Student: The target is an HPt domain-containing protein from Alkalispirochaeta: MFDYEGFLVRVMADEELARTIASAFLEDTPRLIGKIATALETGDYETILRQAHTIKGASANLGGEMLCCAALELERSARKAEHQNCVARLGALREAWDALAGKIRQDMDLA

The starting minibinder is: DDEDEEREEIRRELKEKADYFGDFFGFFLELMKNSDEVLIEEYKKNAGPEELKKKIERRAERRKEIIEKLYKKYKEILKEVEDEDDDDDDD

The two are predicted to dock like this:
């Protein structure tokens, strides 16, 4: 779910700024997800935790509730160094990301 | 009177928006920083020193443009809050 109306209000109905922010979010978030995946392969839970925390905060502010929740659960699992939980949570994070990214592109007419 | 109540409500809403935007700005700075750190490590794997420096400089310039837009908007919000508080109100 993408709260586009809420996001637009938070940027003072500045559509150009909203598109700039959303474009950066679309470009940058996959790199953090990729870093999480690599960190999970090496058992680097500190990196997983830091990247999940950032995705959580950014998605909460942009209006991506499902991604925010998935990132929170991954952050919690990483804090406990629970490998199998982190694997499952990364899967949920990717699914939430794919859905949010598609919705942002559609709602804001972005490539 | 009714005008004072309206102005106080507008002030409250603007302050809430300013606080929210500040938090928003902070998380987006972190997102961009963490993304660029990952990207730079990828560049190091595939680029020589001159190409790496050029890629880093290009990323920094693009980030500066985004940060300036965000900061400009933040300053505009803060100015609207200040304009609503331009009389000497004591609480």
């Amino acid at each position: 779910m993408f709260d586009y109306e809420g996001f637009l209000v938070r940027v003072m109905a500045d559509e150009e700024l909203a598109r700039t922010i959303a474009s950066a979010f679309l470009e940058d978030t996959p790199r953090l997800i990729g870093k999480i995946a690599t960190a999970l392969e090496t058992g680097d839970y500190e990196t997983i935790l830091r990247q999940a925390h950032t995705i959580k905060g950014a998605s909460a502010n942009l209006g991506g509730e499902m991604l925010c929740c998935a990132a929170l659960e991954l952050e919690r699992s990483a804090r406990k160094a629970e490998h199998q939980n982190c694997v499952a949570r990364l899967g949920a994070l990717r699914e939430a990301w794919d859905a949010l990214a598609g919705k942002i592109r559609q709602d804001m007419d972005l490539a | 009177d009714d005008e004072d109540e309206e102005r106080e409500e507008i002030r409250r809403e603007l302050k809430e928006k300013a606080d929210y935007f500040g938090d928003f700005f902070g998380f987006f700075l972190e997102l961009m920083k963490n993304s660029d750190e990952v990207l730079i490590e990828e560049y190091k794997k595939n680029a020589g020193p001159e190409e790496l420096k050029k890629k880093i400089e290009r990323r920094a310039e693009r980030r500066k443009e985004i940060i300036e837009k965000l900061y400009k908007k933040y300053k505009e919000i803060l100015k609207e809050v200040e304009d609503e508080d331009d009389d000497d109100d004591d609480d």

How does it sit?

Tutor: Every structure and outcome here is a computed prediction, not a laboratory measurement. The binder's first helix lays F21, F24, F28 and L31 across a largely nonpolar surface that includes target L17, I21, F25 and L32. Its second helix adds packing from L70, plus salt bridges from R59, R63 and K73 to target E27, D28 and D14. This is our baseline, replaced only when a design improves on it.

Student: What is the expected outcome of K17I with L70A?

Tutor: Probably much weaker binding. Binder L70 rests against target L17 and I21, whereas alanine only grazes L17. Position 17 also loses target M12. Lost packing is a plausible cause, but neither substitution is isolated.

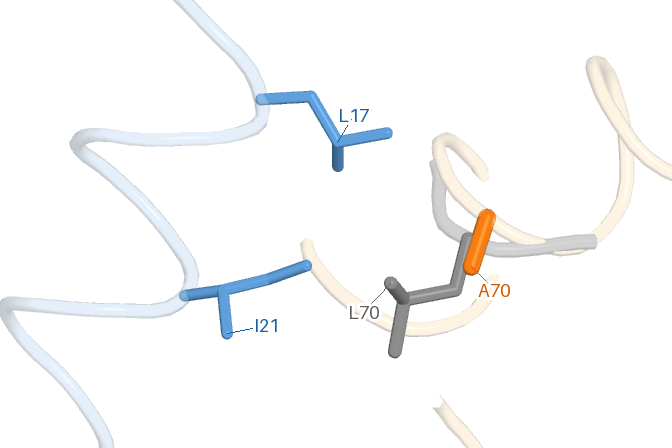
L70A beside target L17 and I21, with the old side chain gray, the new one orange and target residues blue. Only one of the repeated predictions is pictured each time, with dashes for its possible hydrogen bonds; the text follows the consensus of the predictions, so the two can differ.

Student: Does L31W with N34Y raise, lower or preserve binding?

Tutor: It lowers predicted binding sharply. Tryptophan keeps leucine's partners and adds target T29. Tyrosine reaches target R50 but gives up L32, Q51 and the hydrogen bond to T54. Two large rings may fit poorly so close together.

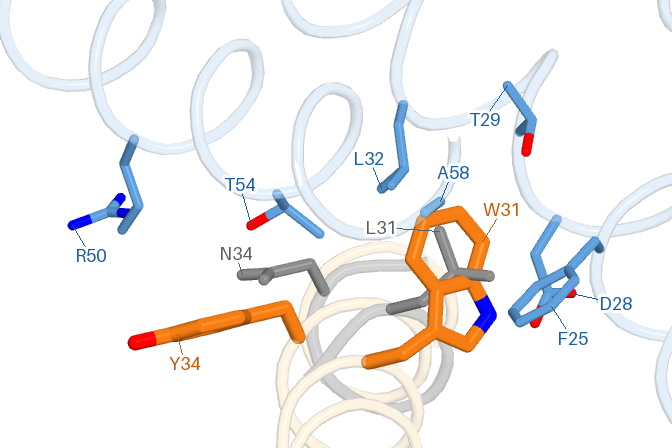
L31W and N34Y near target F25, T29, L32, R50 and T54.

Student: Would it bind better or worse after K17G with Y20A?

Tutor: Better, in the prediction, so both enter the baseline. Position 17 releases target M12, and position 20 trades packing against target R10 for a light touch on N61. Binder F27 gains target A58. Smaller side chains may let the helix settle, though the contacts don't clearly explain the gain.

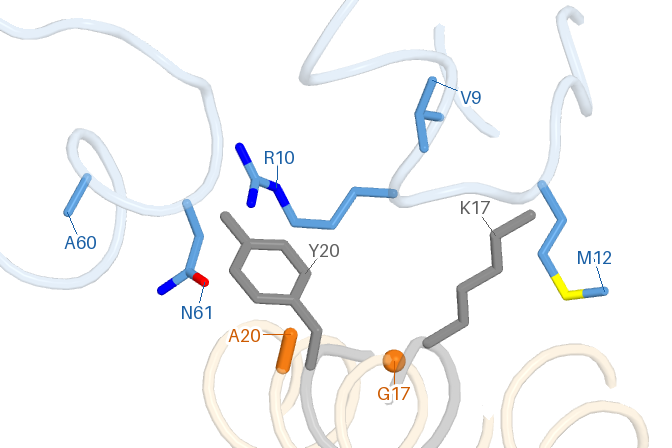
K17G and Y20A near target R10, M12 and N61.

Student: If we make L31M, do we lose affinity?

Tutor: Yes, predicted affinity falls. Methionine retains target F25, D28, L32 and T54 and adds T29 and A58, while binder F27 loses target H53 and A58. Leucine's compact, branched shape may matter more than reach.

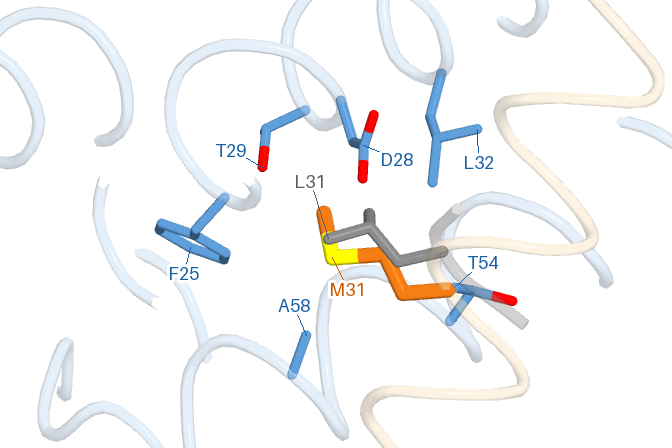
L31M among target F25, D28, T29, L32, T54 and A58.

Student: Is F24L a stronger binder, a weaker one, or no change?

Tutor: A stronger predicted binder, and the new baseline. Phenylalanine touches target I21, N61 and L62; leucine lies against F7 and N61. Binder F21 gains target V11, and binder D23 hydrogen-bonds to N61. A smaller nonpolar residue may help its neighbours approach.

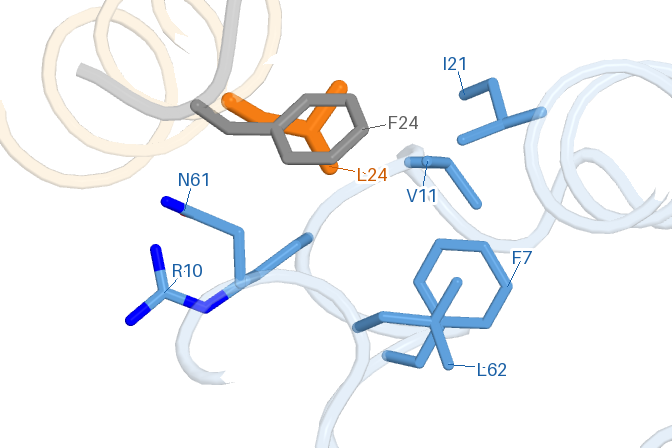
F24L near target F7, I21, N61 and L62.

Student: What should we expect from V38I?

Tutor: Probably unchanged binding, so valine stays. Both side chains lie along target R31 and K35. Isoleucine also reaches target L32, without evident benefit.

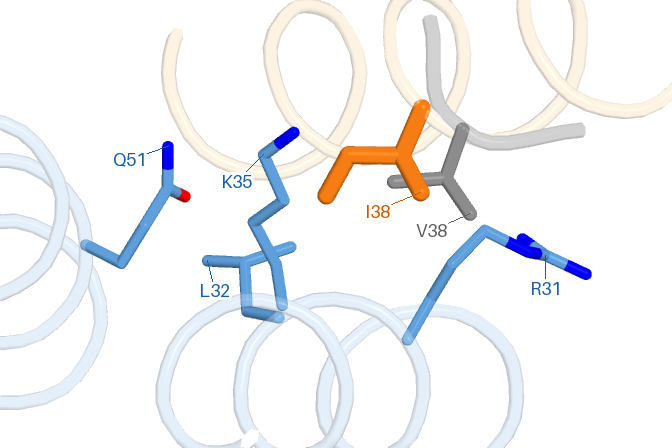
V38I beside target R31, L32 and K35.

Student: Does L24K with R59H raise, lower or preserve binding?

Tutor: It lowers modelled binding greatly. Lysine keeps target N61 but loses F7, and histidine gives up arginine's salt bridges to target E27 and D28. Charge at a nonpolar site, lost charge pairing, or both could be responsible.

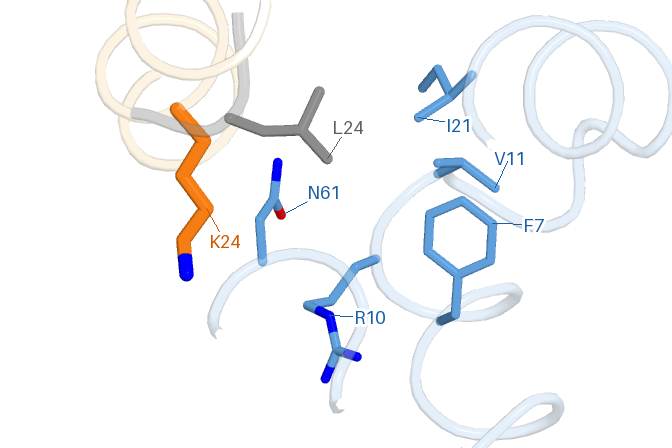
L24K near target F7, R10 and N61.

Student: Better or worse after D19P with V38I?

Tutor: Worse, the prediction suggests. Isoleucine again adds target L32, and position 19 has no stable target contact either way. Since V38I alone is neutral, suspicion falls on proline, which lacks the backbone hydrogen that a helix uses for hydrogen bonding.

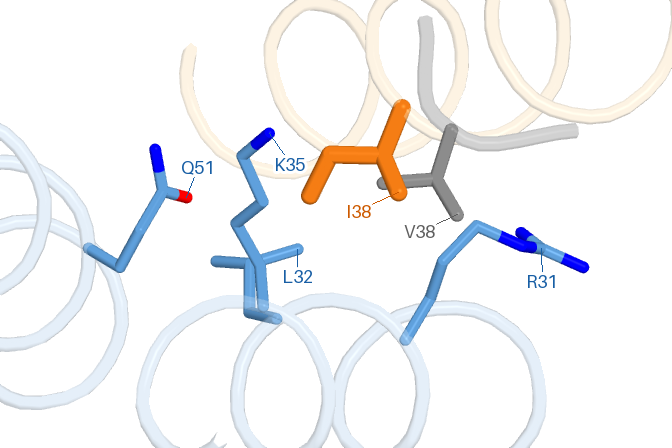
V38I near target R31, L32, K35 and Q51.

Student: Do we lose affinity with N34E?

Tutor: No, predicted affinity is kept. Glutamate still meets target L32 and Q51, adding salt bridges to K35 and R50 and a hydrogen bond to Q51. The cost of shedding water may offset these bonds. The baseline keeps asparagine.

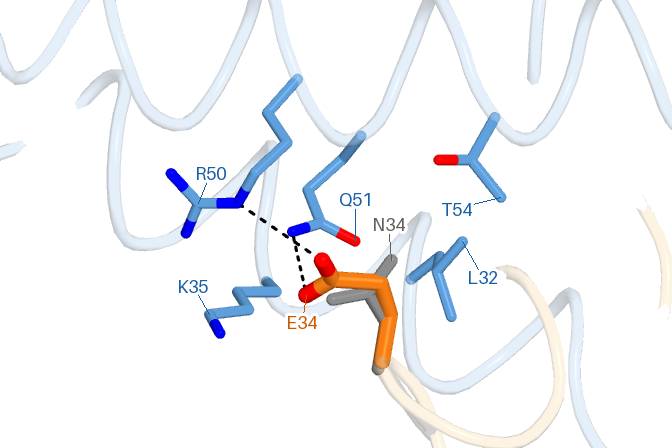
N34E among target L32, K35, R50 and Q51.

Student: How would you sort L24R: stronger, weaker or no change?

Tutor: Much weaker, by prediction. Arginine loses leucine's contact with target F7 and brings its positive charge close to target R10. As the lysine design also hints, this site seems unsuited to a cation.

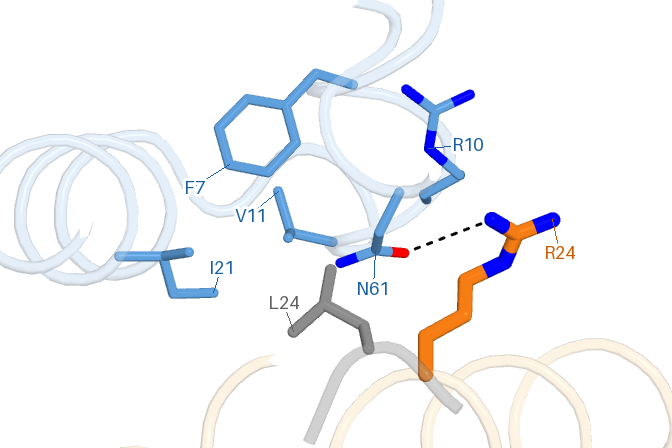
L24R near target F7, R10 and N61.

Student: What is the expected outcome of R59K?

Tutor: Probably unchanged binding, so arginine stays. Lysine keeps the salt bridge to target E27, loses the one to D28 and remains near target R31. A positive charge reaching E27 seems sufficient.

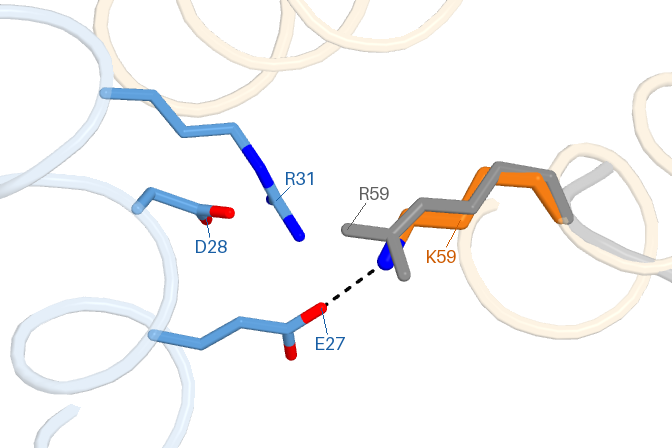
R59K beside target E27, D28 and R31.

Student: What does F28W with L31Q do to binding?

Tutor: It lowers predicted binding substantially. Tryptophan keeps target I21, F25 and A58 and adds L62. Glutamine hydrogen-bonds to target T29 but puts a polar amide where leucine meets F25 and L32. Either bulk or buried polarity could be costly.

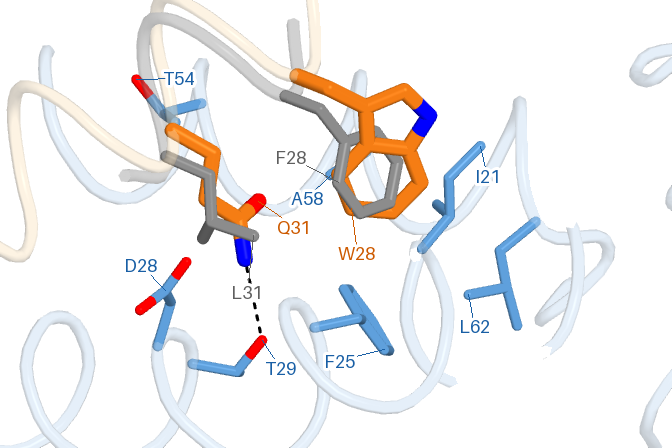
F28W and L31Q near target I21, F25, T29, A58 and L62.

Student: Would it bind better or worse after F28L?

Tutor: Neither, it is expected to be similar, and phenylalanine stays. Leucine holds target I21 but loses F25 and A58. Neighbours may compensate, as binder L24 reaches target I21 and binder F27 reaches target A58.

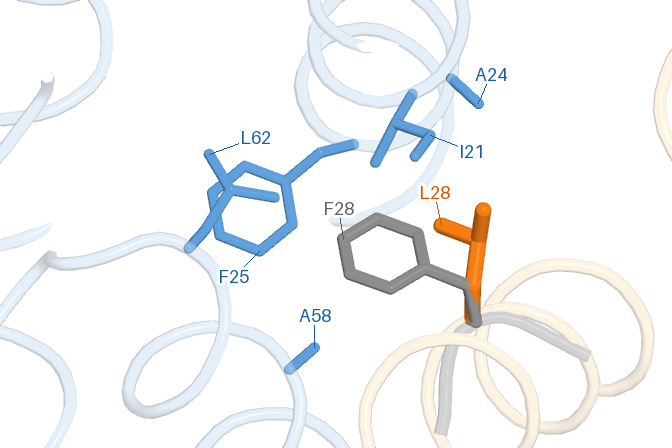
F28L near target I21, F25 and A58.

Student: If we combine V38I with E82K, do we lose affinity?

Tutor: No, computed affinity holds, leaving the baseline as it is. Isoleucine adds target L32 as before. Position 82 has no lasting target contact with either charge, which may be why the reversal is tolerated.

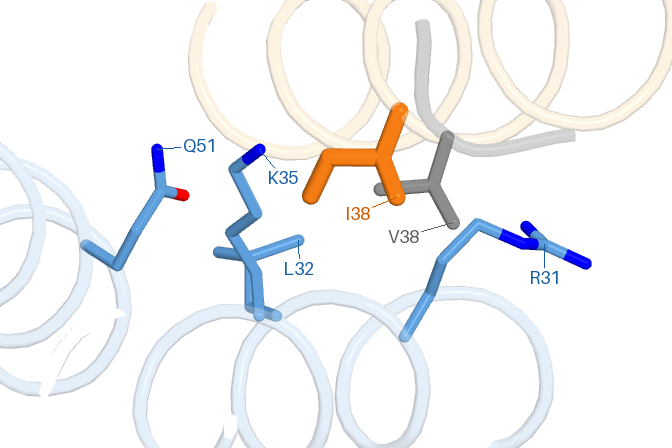
V38I alongside target R31, L32 and K35.

Student: Is L31M with K73D stronger, weaker or no change?

Tutor: Predicted to be far weaker, with a placement too uncertain to read new contacts. In the baseline, binder K73 lies against target L17 and pairs with D14, which aspartate could repel. L31M is unfavorable alone, so the reversal probably compounds that loss.

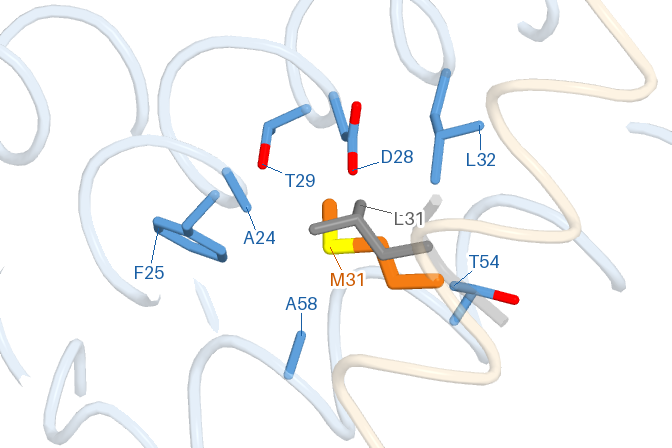
L31M near target F25, D28 and L32.

Student: What should we expect from F21M?

Tutor: Probably greatly diminished binding. Phenylalanine spans target V11 and L17, while methionine keeps only V11. A broad, rigid ring may cover this patch in a way that a flexible chain cannot.

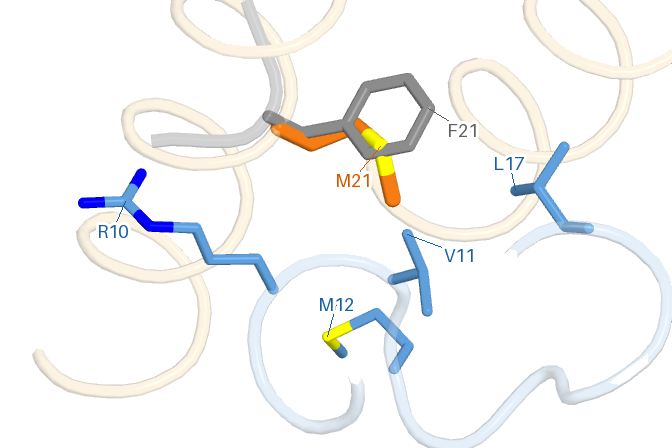
F21M near target V11 and L17.

Student: Does L31F with R62N raise, lower or preserve binding?

Tutor: It lowers predicted binding. Phenylalanine adds target T54 and A58, but binder F28 loses target F25, perhaps through crowding. Asparagine drops arginine's salt bridge to target E27. Their effects can't be separated here.

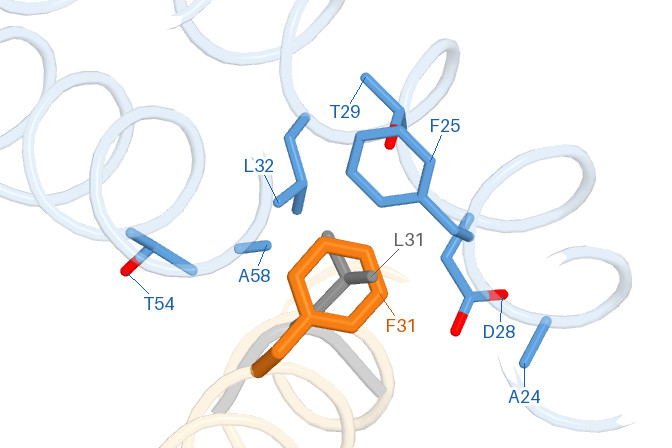
L31F among target F25, D28, L32, T54 and A58.

Student: Better or worse after E37D?

Tutor: Neither, modelled binding is similar, so glutamate stays. The shorter aspartate only brushes target K35, losing the salt bridge. That pairing appears dispensable.

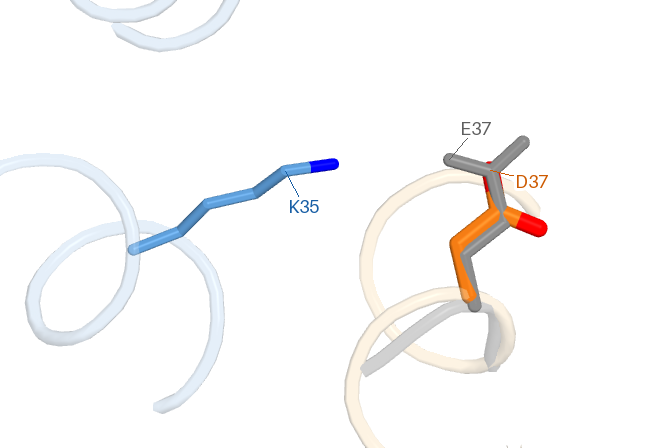
E37D beside target K35.

Student: Which design is best overall?

Tutor: The one carrying K17G, Y20A and F24L. It has a confidently modelled interface and is predicted to bind far better than the start: DDEDEEREEIRRELKEGADAFGDLFGFFLELMKNSDEVLIEEYKKNAGPEELKKKIERRAERRKEIIEKLYKKYKEILKEVEDEDDDDDDD

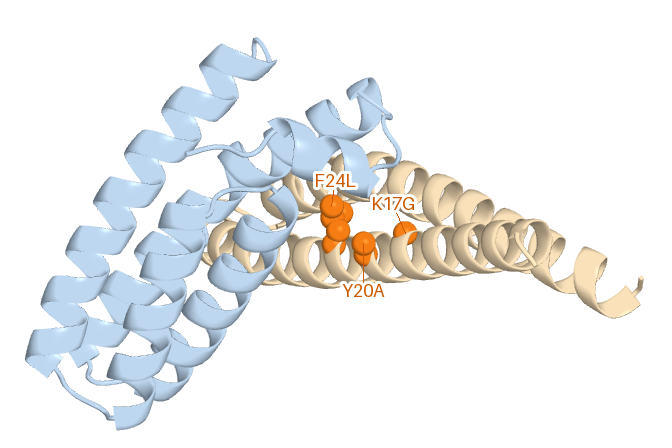
The final complex, with the target pale blue, the binder pale orange, and K17G, Y20A and F24L as orange spheres.

Student: So what does this target want from a binder?

Tutor: The predictions favor a nonpolar stripe of well-sized side chains on the first helix. That means phenylalanine at 21 over target V11 and L17, leucine at 24 against target F7 and N61, phenylalanine or leucine at 28 on target I21, and leucine at 31 against target F25 and L32. Small residues at binder 17 and 20 are favored as a pair.

On the second helix, they favor keeping L70 and the positive residues facing target D14, E27 and D28, although the evidence for losses there comes from paired substitutions. Extra contacts at binder 34 and 38 bring no clear gain. They argue against positive charge at 24, methionine at 21 or 31, and probably proline at 19 and negative charge at 73. Aromatic or polar residues at 31 are suspect too, though each appears only alongside another substitution.